# Mutating a minibinder against a helix-turn-helix protein

A lone tyrosine stood out among the many charged and aliphatic side chains of the binding site on this helix-turn-helix domain-containing protein. The 94-residue starting minibinder lay against that tyrosine's helix, covered a long N-terminal helix and paired with a lysine-rich strand. All structures and binding effects here were computed rather than measured, and could be mistaken.

Target sequence: MDAMFEAFESLKQEIIQEVLSEVRKELADVKQTNQVSNKTIGVKEACEIIGMSRNPFMAIVKAGKIPYHMAGTHFRFDQRDIEYYKAKMKVKKKVKGISA

Starting binder: SYRFTINVTVRAKESGRELPIRIEIVGRRGASVARIFLTIAGKRFEWPLYILVTRRALRNFAEDLLDQLLRALYRNFDGIELTPSLEEEEFPDN

This is the structural model for those sequences.
Amino acid sequence: MDAMFEAFESLKQEIIQEVLSEVRKELADVKQTNQVSNKTIGVKEACEIIGMSRNPFMAIVKAGKIPYHMAGTHFRFDQRDIEYYKAKMKVKKKVKGISA
Amino acid sequence: SYRFTINVTVRAKESGRELPIRIEIVGRRGASVARIFLTIAGKRFEWPLYILVTRRALRNFAEDLLDQLLRALYRNFDGIELTPSLEEEEFPDN
Repeated sequence: MDAMFEAFESLKQEIIQEVLSEVRKELADVKQTNQVSNKTIGVKEACEIIGMSRNPFMAIVKAGKIPYHMAGTHFRFDQRDIEYYKAKMKVKKKVKGISA
Repeated sequence: SYRFTINVTVRAKESGRELPIRIEIVGRRGASVARIFLTIAGKRFEWPLYILVTRRALRNFAEDLLDQLLRALYRNFDGIELTPSLEEEEFPDN
């Protein structure tokens, strides 16, 4: 068992819990989802949320980058996973300082 | 030395109210500890990160933390929009 991995995960969770606590306090008008069940959506709705056409979206899914379940032959997704991936695509990365 | 800065702005869609979140991970190259700072709602929190400080190690930690933070925010709050960024900086030691 890798104790260092567990310590890193515990630390990240502690930081995240502090953030969640402060968000709850500062944005009291935001609805918390702890009482709301997961919404399962299909490919069409997922594409609409992400803002992506079907073919590139399915390439990402088949590459294993978005979790899914099968309902028969139909792909199904947790809407929260789709919204997370949308946010991840929007991450602006900036590098300062010049490496040799 | 390295600094990785995570910025996530949480926007409540209904009210338009925003809350900026800043997390900084700072370490001297080759040290065995880095420092993590969280700035939110006018408050500042600090933790040690016991890690061999390399650019790659800090980048991996910062990227994983940002990933997990975005997941946690969407899991715990409805009606929000997130604007994330990650800044990576190398600068001279003293």

Each round mutated the reference, meaning the best binder so far.

## Round 1: A12N

A12N appeared to have no effect on predicted binding. The binder's strand alanine had only grazed target D29 and V30. Asparagine reached far enough to rest against V30, while binder S15 lost its hydrogen bond to target D29. The mutation was not kept.

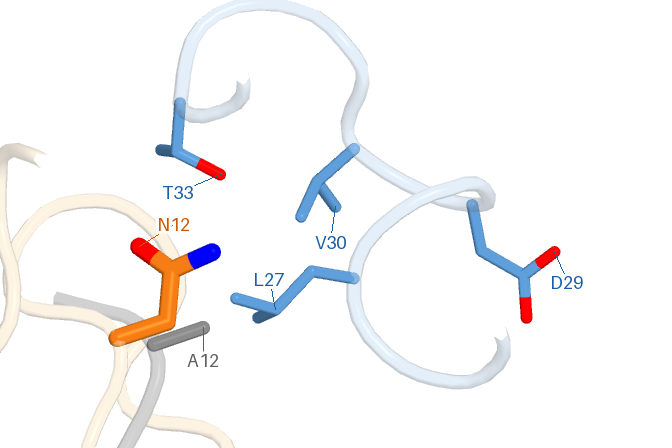
A12N near target L27, D29, V30 and T33, with the old side chain gray, the new one orange and target residues blue. Dashes in these pictures mark polar contacts in a single prediction; the description keeps to bonds found in a majority of the models.

## Round 2: A41G

The A41G variant showed unchanged binding in the prediction. Removing this loop methyl group gave up most of the contact with target E26, suggesting that it contributed little. Alanine stayed.

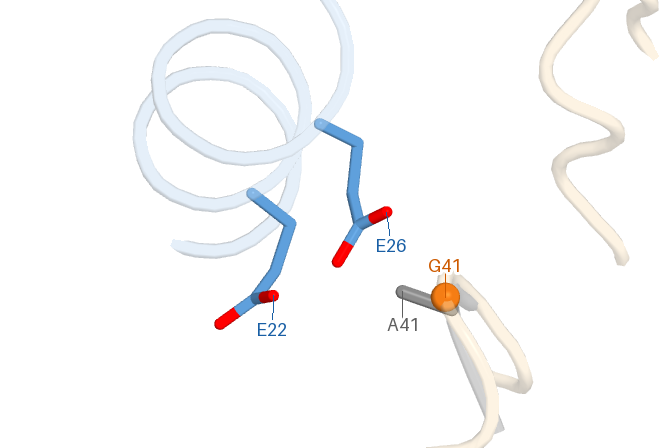
A41G beside target E22 and E26.

## Round 3: W47Y

Relative to the reference, W47Y was predicted to bind about the same. The strand tryptophan had covered target L11 and I15 and hydrogen-bonded to E14. Tyrosine lost that bond but touched all three, so an aromatic cover may have been enough. The reference stood.

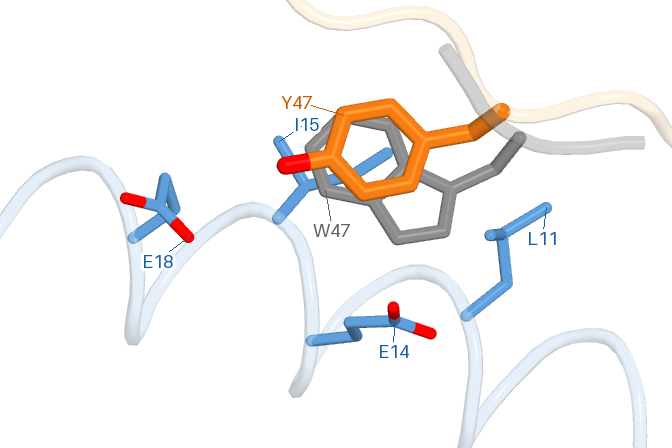
W47Y with target L11, E14, I15 and E18.

## Round 4: Y74I+E81A

Swapping in Y74I+E81A gave a stronger predicted binder. On the binder's helix, Y74 had lain against target E83, Y84 and A87; isoleucine kept the first two and met R80 instead of A87. Binder L82 picked up target A87, and binder I51 reached target M4.

Binder E81, on a strand, had only brushed target K90, and alanine made no lasting contact. That made position 74 the likelier contributor, although neither mutation was tested alone. Both entered the reference.

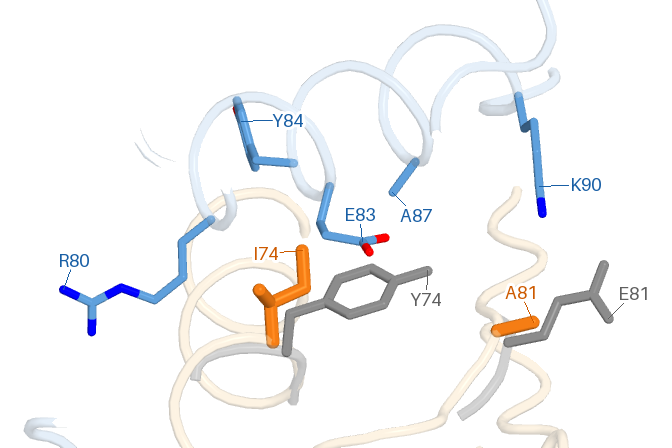
Y74I+E81A with target R80, E83, Y84, A87 and K90.

## Round 5: A41F+L73P

A41F+L73P: a far worse binder, by prediction. Phenylalanine touched target E26 as alanine had. Binder L73 had skimmed target V19, L20 and V23, whereas proline settled against L20, and the whole binder shifted. Proline lacks the amide hydrogen a helix needs, so distortion of the binder's helix was a plausible cause, though not an isolated one. Both mutations were dropped.

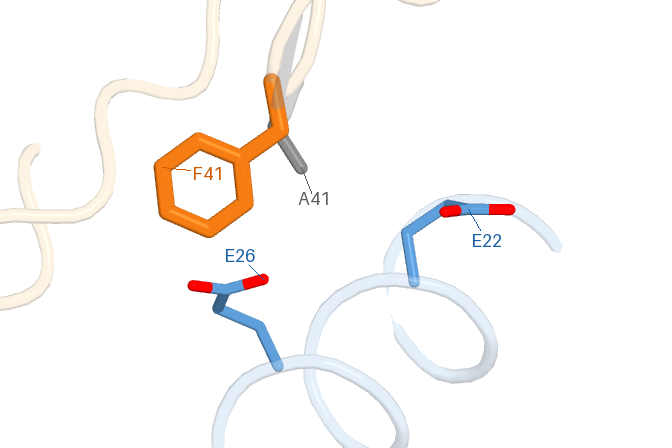
A41F beside target E22 and E26.

## Round 6: R29K

R29K appeared to leave modelled binding unchanged and was not carried forward. This binder loop position kept its positive charge, and neither side chain had a persistent contact with the target.

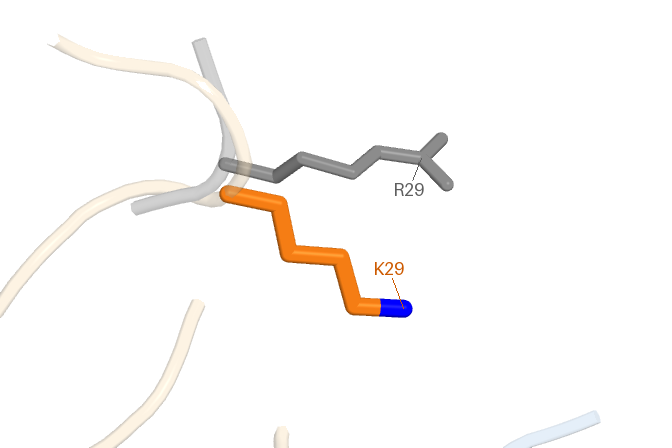
R29K, with no target residue close enough to draw.

## Round 7: W47Y+E87D

The W47Y+E87D variant showed about the same predicted binding. Tyrosine again covered target L11, E14 and I15, giving up the E14 hydrogen bond and contact with E18. At binder strand position 87, the shorter aspartate largely withdrew from target K94. Both were apparently tolerated, but neither was kept.

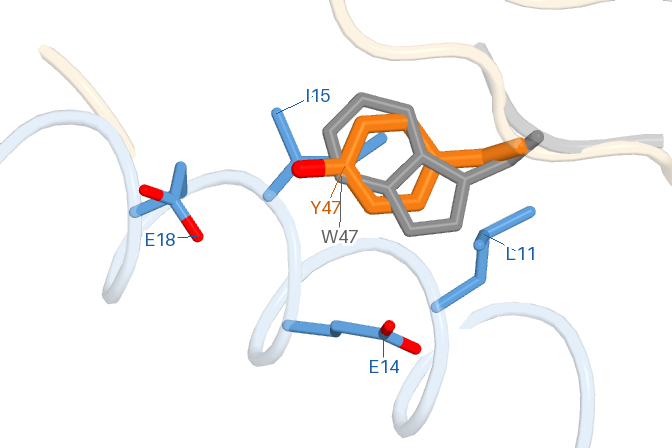
W47Y against target L11, E14, I15 and E18.

## Round 8: I74F

Relative to the reference, I74F was expected to bind worse. The ring traded target R80 for A87 while keeping E83 and Y84, recreating the original tyrosine's contacts. Binder L82 lost target A87, although binder R75 gained a salt bridge to target D81. An aromatic ring was perhaps too bulky between these helices, and isoleucine stayed.

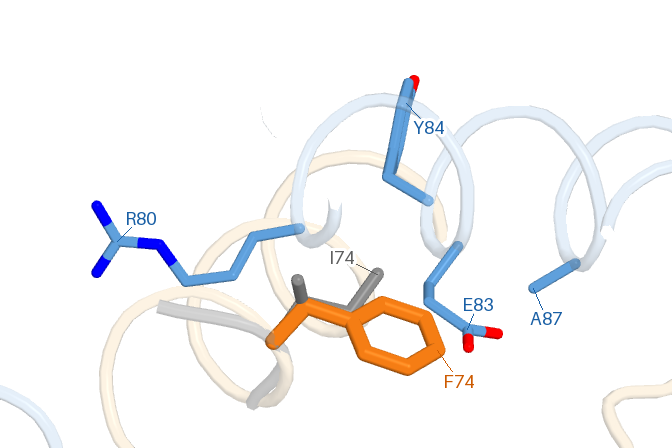
I74F among target R80, E83, Y84 and A87.

## Round 9: R17S+L82I

Swapping in R17S+L82I left an equally good predicted binder. Binder R17 had hydrogen-bonded to the target's E26 backbone, leaned on L27 and formed a salt bridge with D29; serine surrendered nearly all of that. Binder I82 lost target A87 but kept the backbone hydrogen bond to K90. The arginine's polar contacts may have been worth little in competition with water. The reference stood.

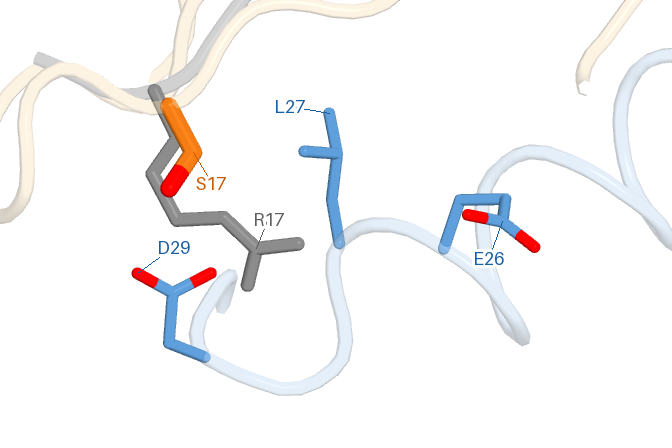
R17S near target E26, L27 and D29.

## Round 10: V10M+D67W

V10M+D67W: no change in computed binding. On the binder's first strand, methionine added target V23 to valine's contact with L27. On its helix, tryptophan exchanged aspartate's hydrogen bond to target Y84 and salt bridge to K88 for packing against K88, V91 and K93. Nonpolar gains may have offset polar losses, and the pair was set aside.

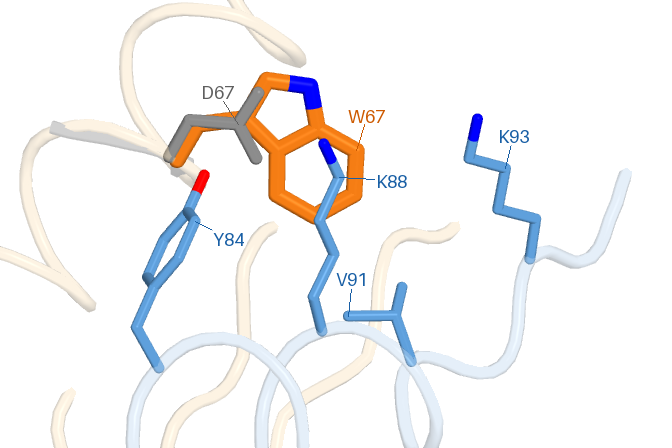
D67W with target Y84, K88, V91 and K93.

## Round 11: I74V

I74V appeared to improve predicted binding and became part of the reference. One carbon smaller, valine held on to target E83 and Y84 while releasing R80. Binder R75 gained a salt bridge to target D81, but that had also accompanied the unfavorable I74F. A closer fit for a compact, β-branched side chain seemed the better explanation.

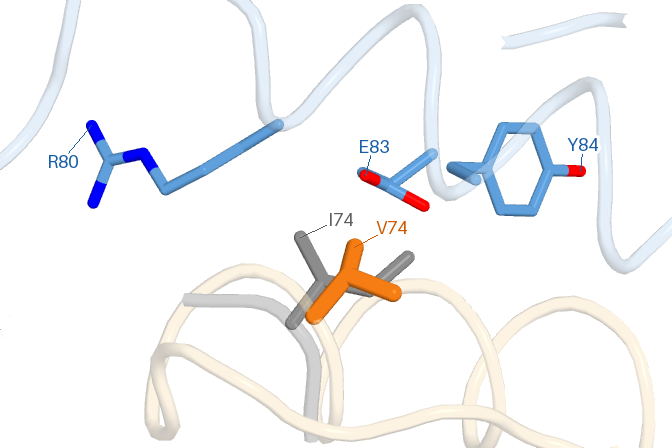
I74V beside target R80, E83 and Y84.

## Round 12: E88W

The E88W variant showed reduced binding in the model and was discarded. Tryptophan preserved this strand position's backbone hydrogen bonds to target K94 and K96 and added contact with V95. However, binder E90 lost its backbone pairing with target K96. A frayed strand end, or less negative charge beside the target's lysines, could have outweighed the added packing.

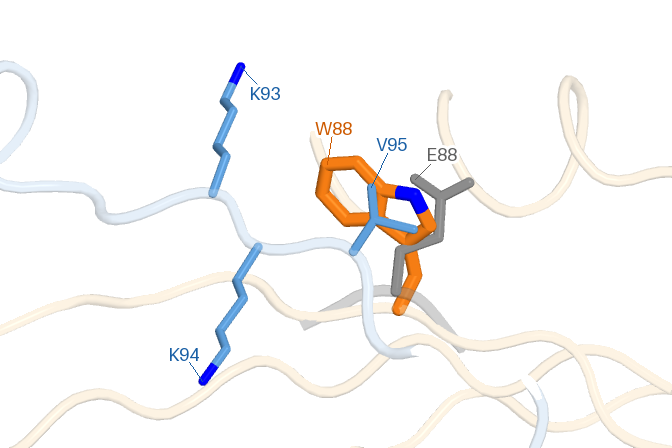
E88W along target K93, K94 and V95.

## Round 13: R75K

Relative to the reference, R75K was computed to bind about equally well. On the binder's helix, arginine had formed salt bridges with target D78 and D81 while sitting near the like-charged R80. Lysine instead made a backbone hydrogen bond with target T33. Losing attraction and repulsion together may have evened out, and arginine stayed.

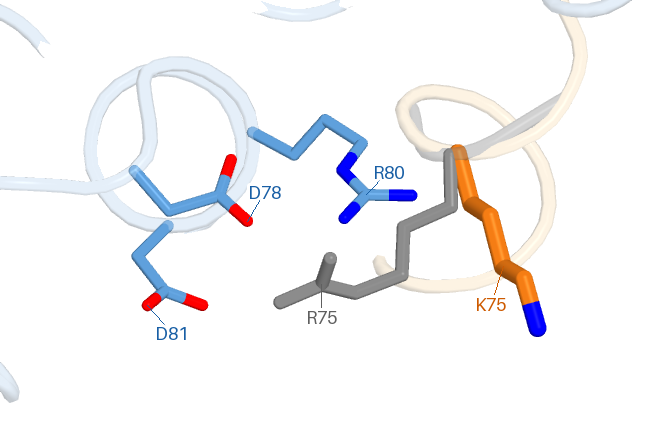
R75K with target D78, R80 and D81.

## Round 14: K13R

Swapping in K13R left predicted affinity about where it was. The binder's loop lysine had scarcely reached target E83, and arginine lay near the positive target K86. Neither seemed to offer a useful interaction, and the reference was unchanged.

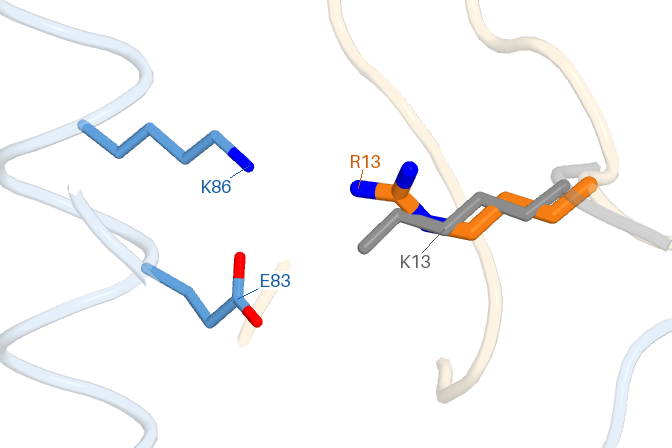
K13R near target E83 and K86.

## Round 15: V74L

V74L: a far weaker predicted binder. Leucine touched target E83 and Y84 just as valine had, so its own partners did not explain the drop. Nearby, binder R75, F77 and L82 lost their respective contacts with target D81, L20 and A87. Leucine branches one carbon farther from the backbone and may have wedged the helices apart. Valine stayed.

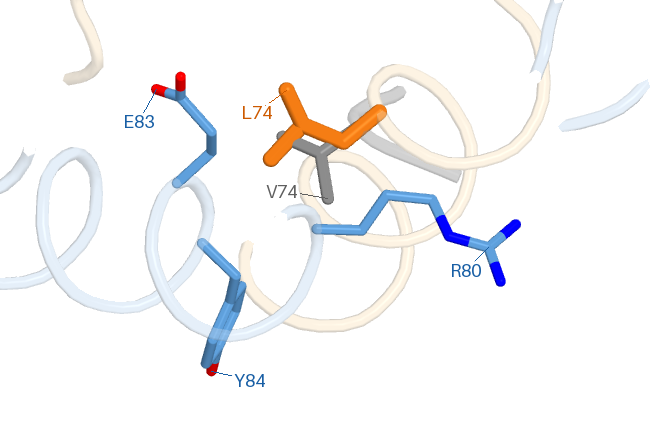
V74L beside target R80, E83 and Y84.

## Round 16: F77Y

F77Y appeared to make no difference to predicted binding. The binder's loop phenylalanine had nestled against target L20, V23 and R24. Tyrosine hydrogen-bonded to the target's L20 backbone and touched V23, V30 and Q32, while binder N76 lost its hydrogen bond to target R24. This looked like an even trade and was not adopted.

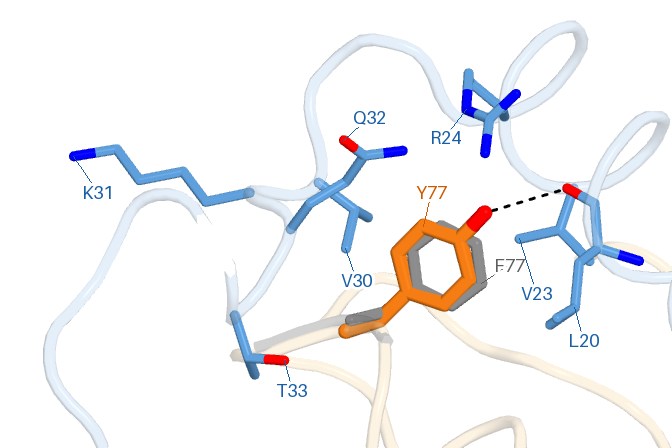
F77Y among target L20, V23, R24, V30, K31, Q32 and T33.

## The resulting design: Y74V+E81A

The best design came from round 11. It carried Y74V+E81A relative to the start and was predicted to bind far better, with a confidently modelled interface.

Final binder: SYRFTINVTVRAKESGRELPIRIEIVGRRGASVARIFLTIAGKRFEWPLYILVTRRALRNFAEDLLDQLLRALVRNFDGIALTPSLEEEEFPDN

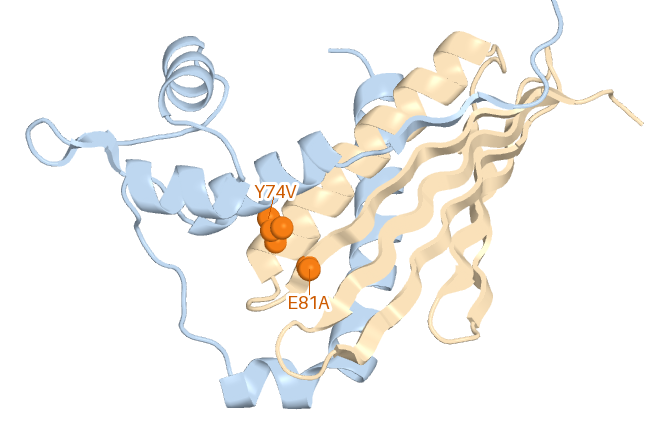
The final complex, with the target pale blue, the binder pale orange and the Y74V+E81A side chains as orange spheres.

## What this target wanted

The clearest predicted preference was at binder position 74, facing target E83 and Y84, where a small, β-branched hydrophobic side chain did best. Valine beat isoleucine, phenylalanine fell below isoleucine, and leucine fell far below valine.

The favored models also covered the target's long helix, from F8 to L27, with hydrophobic binder residues including L19, I36, L38, W47, F61, L65, L69 and F77. Most went untested, but positions 47 and 77 both accepted tyrosine. Binder P84, L86, E88 and E90 paired through their backbones with the target's K92–K96 strand, and glutamate was preferred to tryptophan at 88.

The mutations tried at binder positions 12, 13 and 29 made little difference. The predictions favored keeping the hydrophobic cover and the acidic strand, while avoiding bulk at 74, tryptophan at 88 and probably proline in the binder's helix.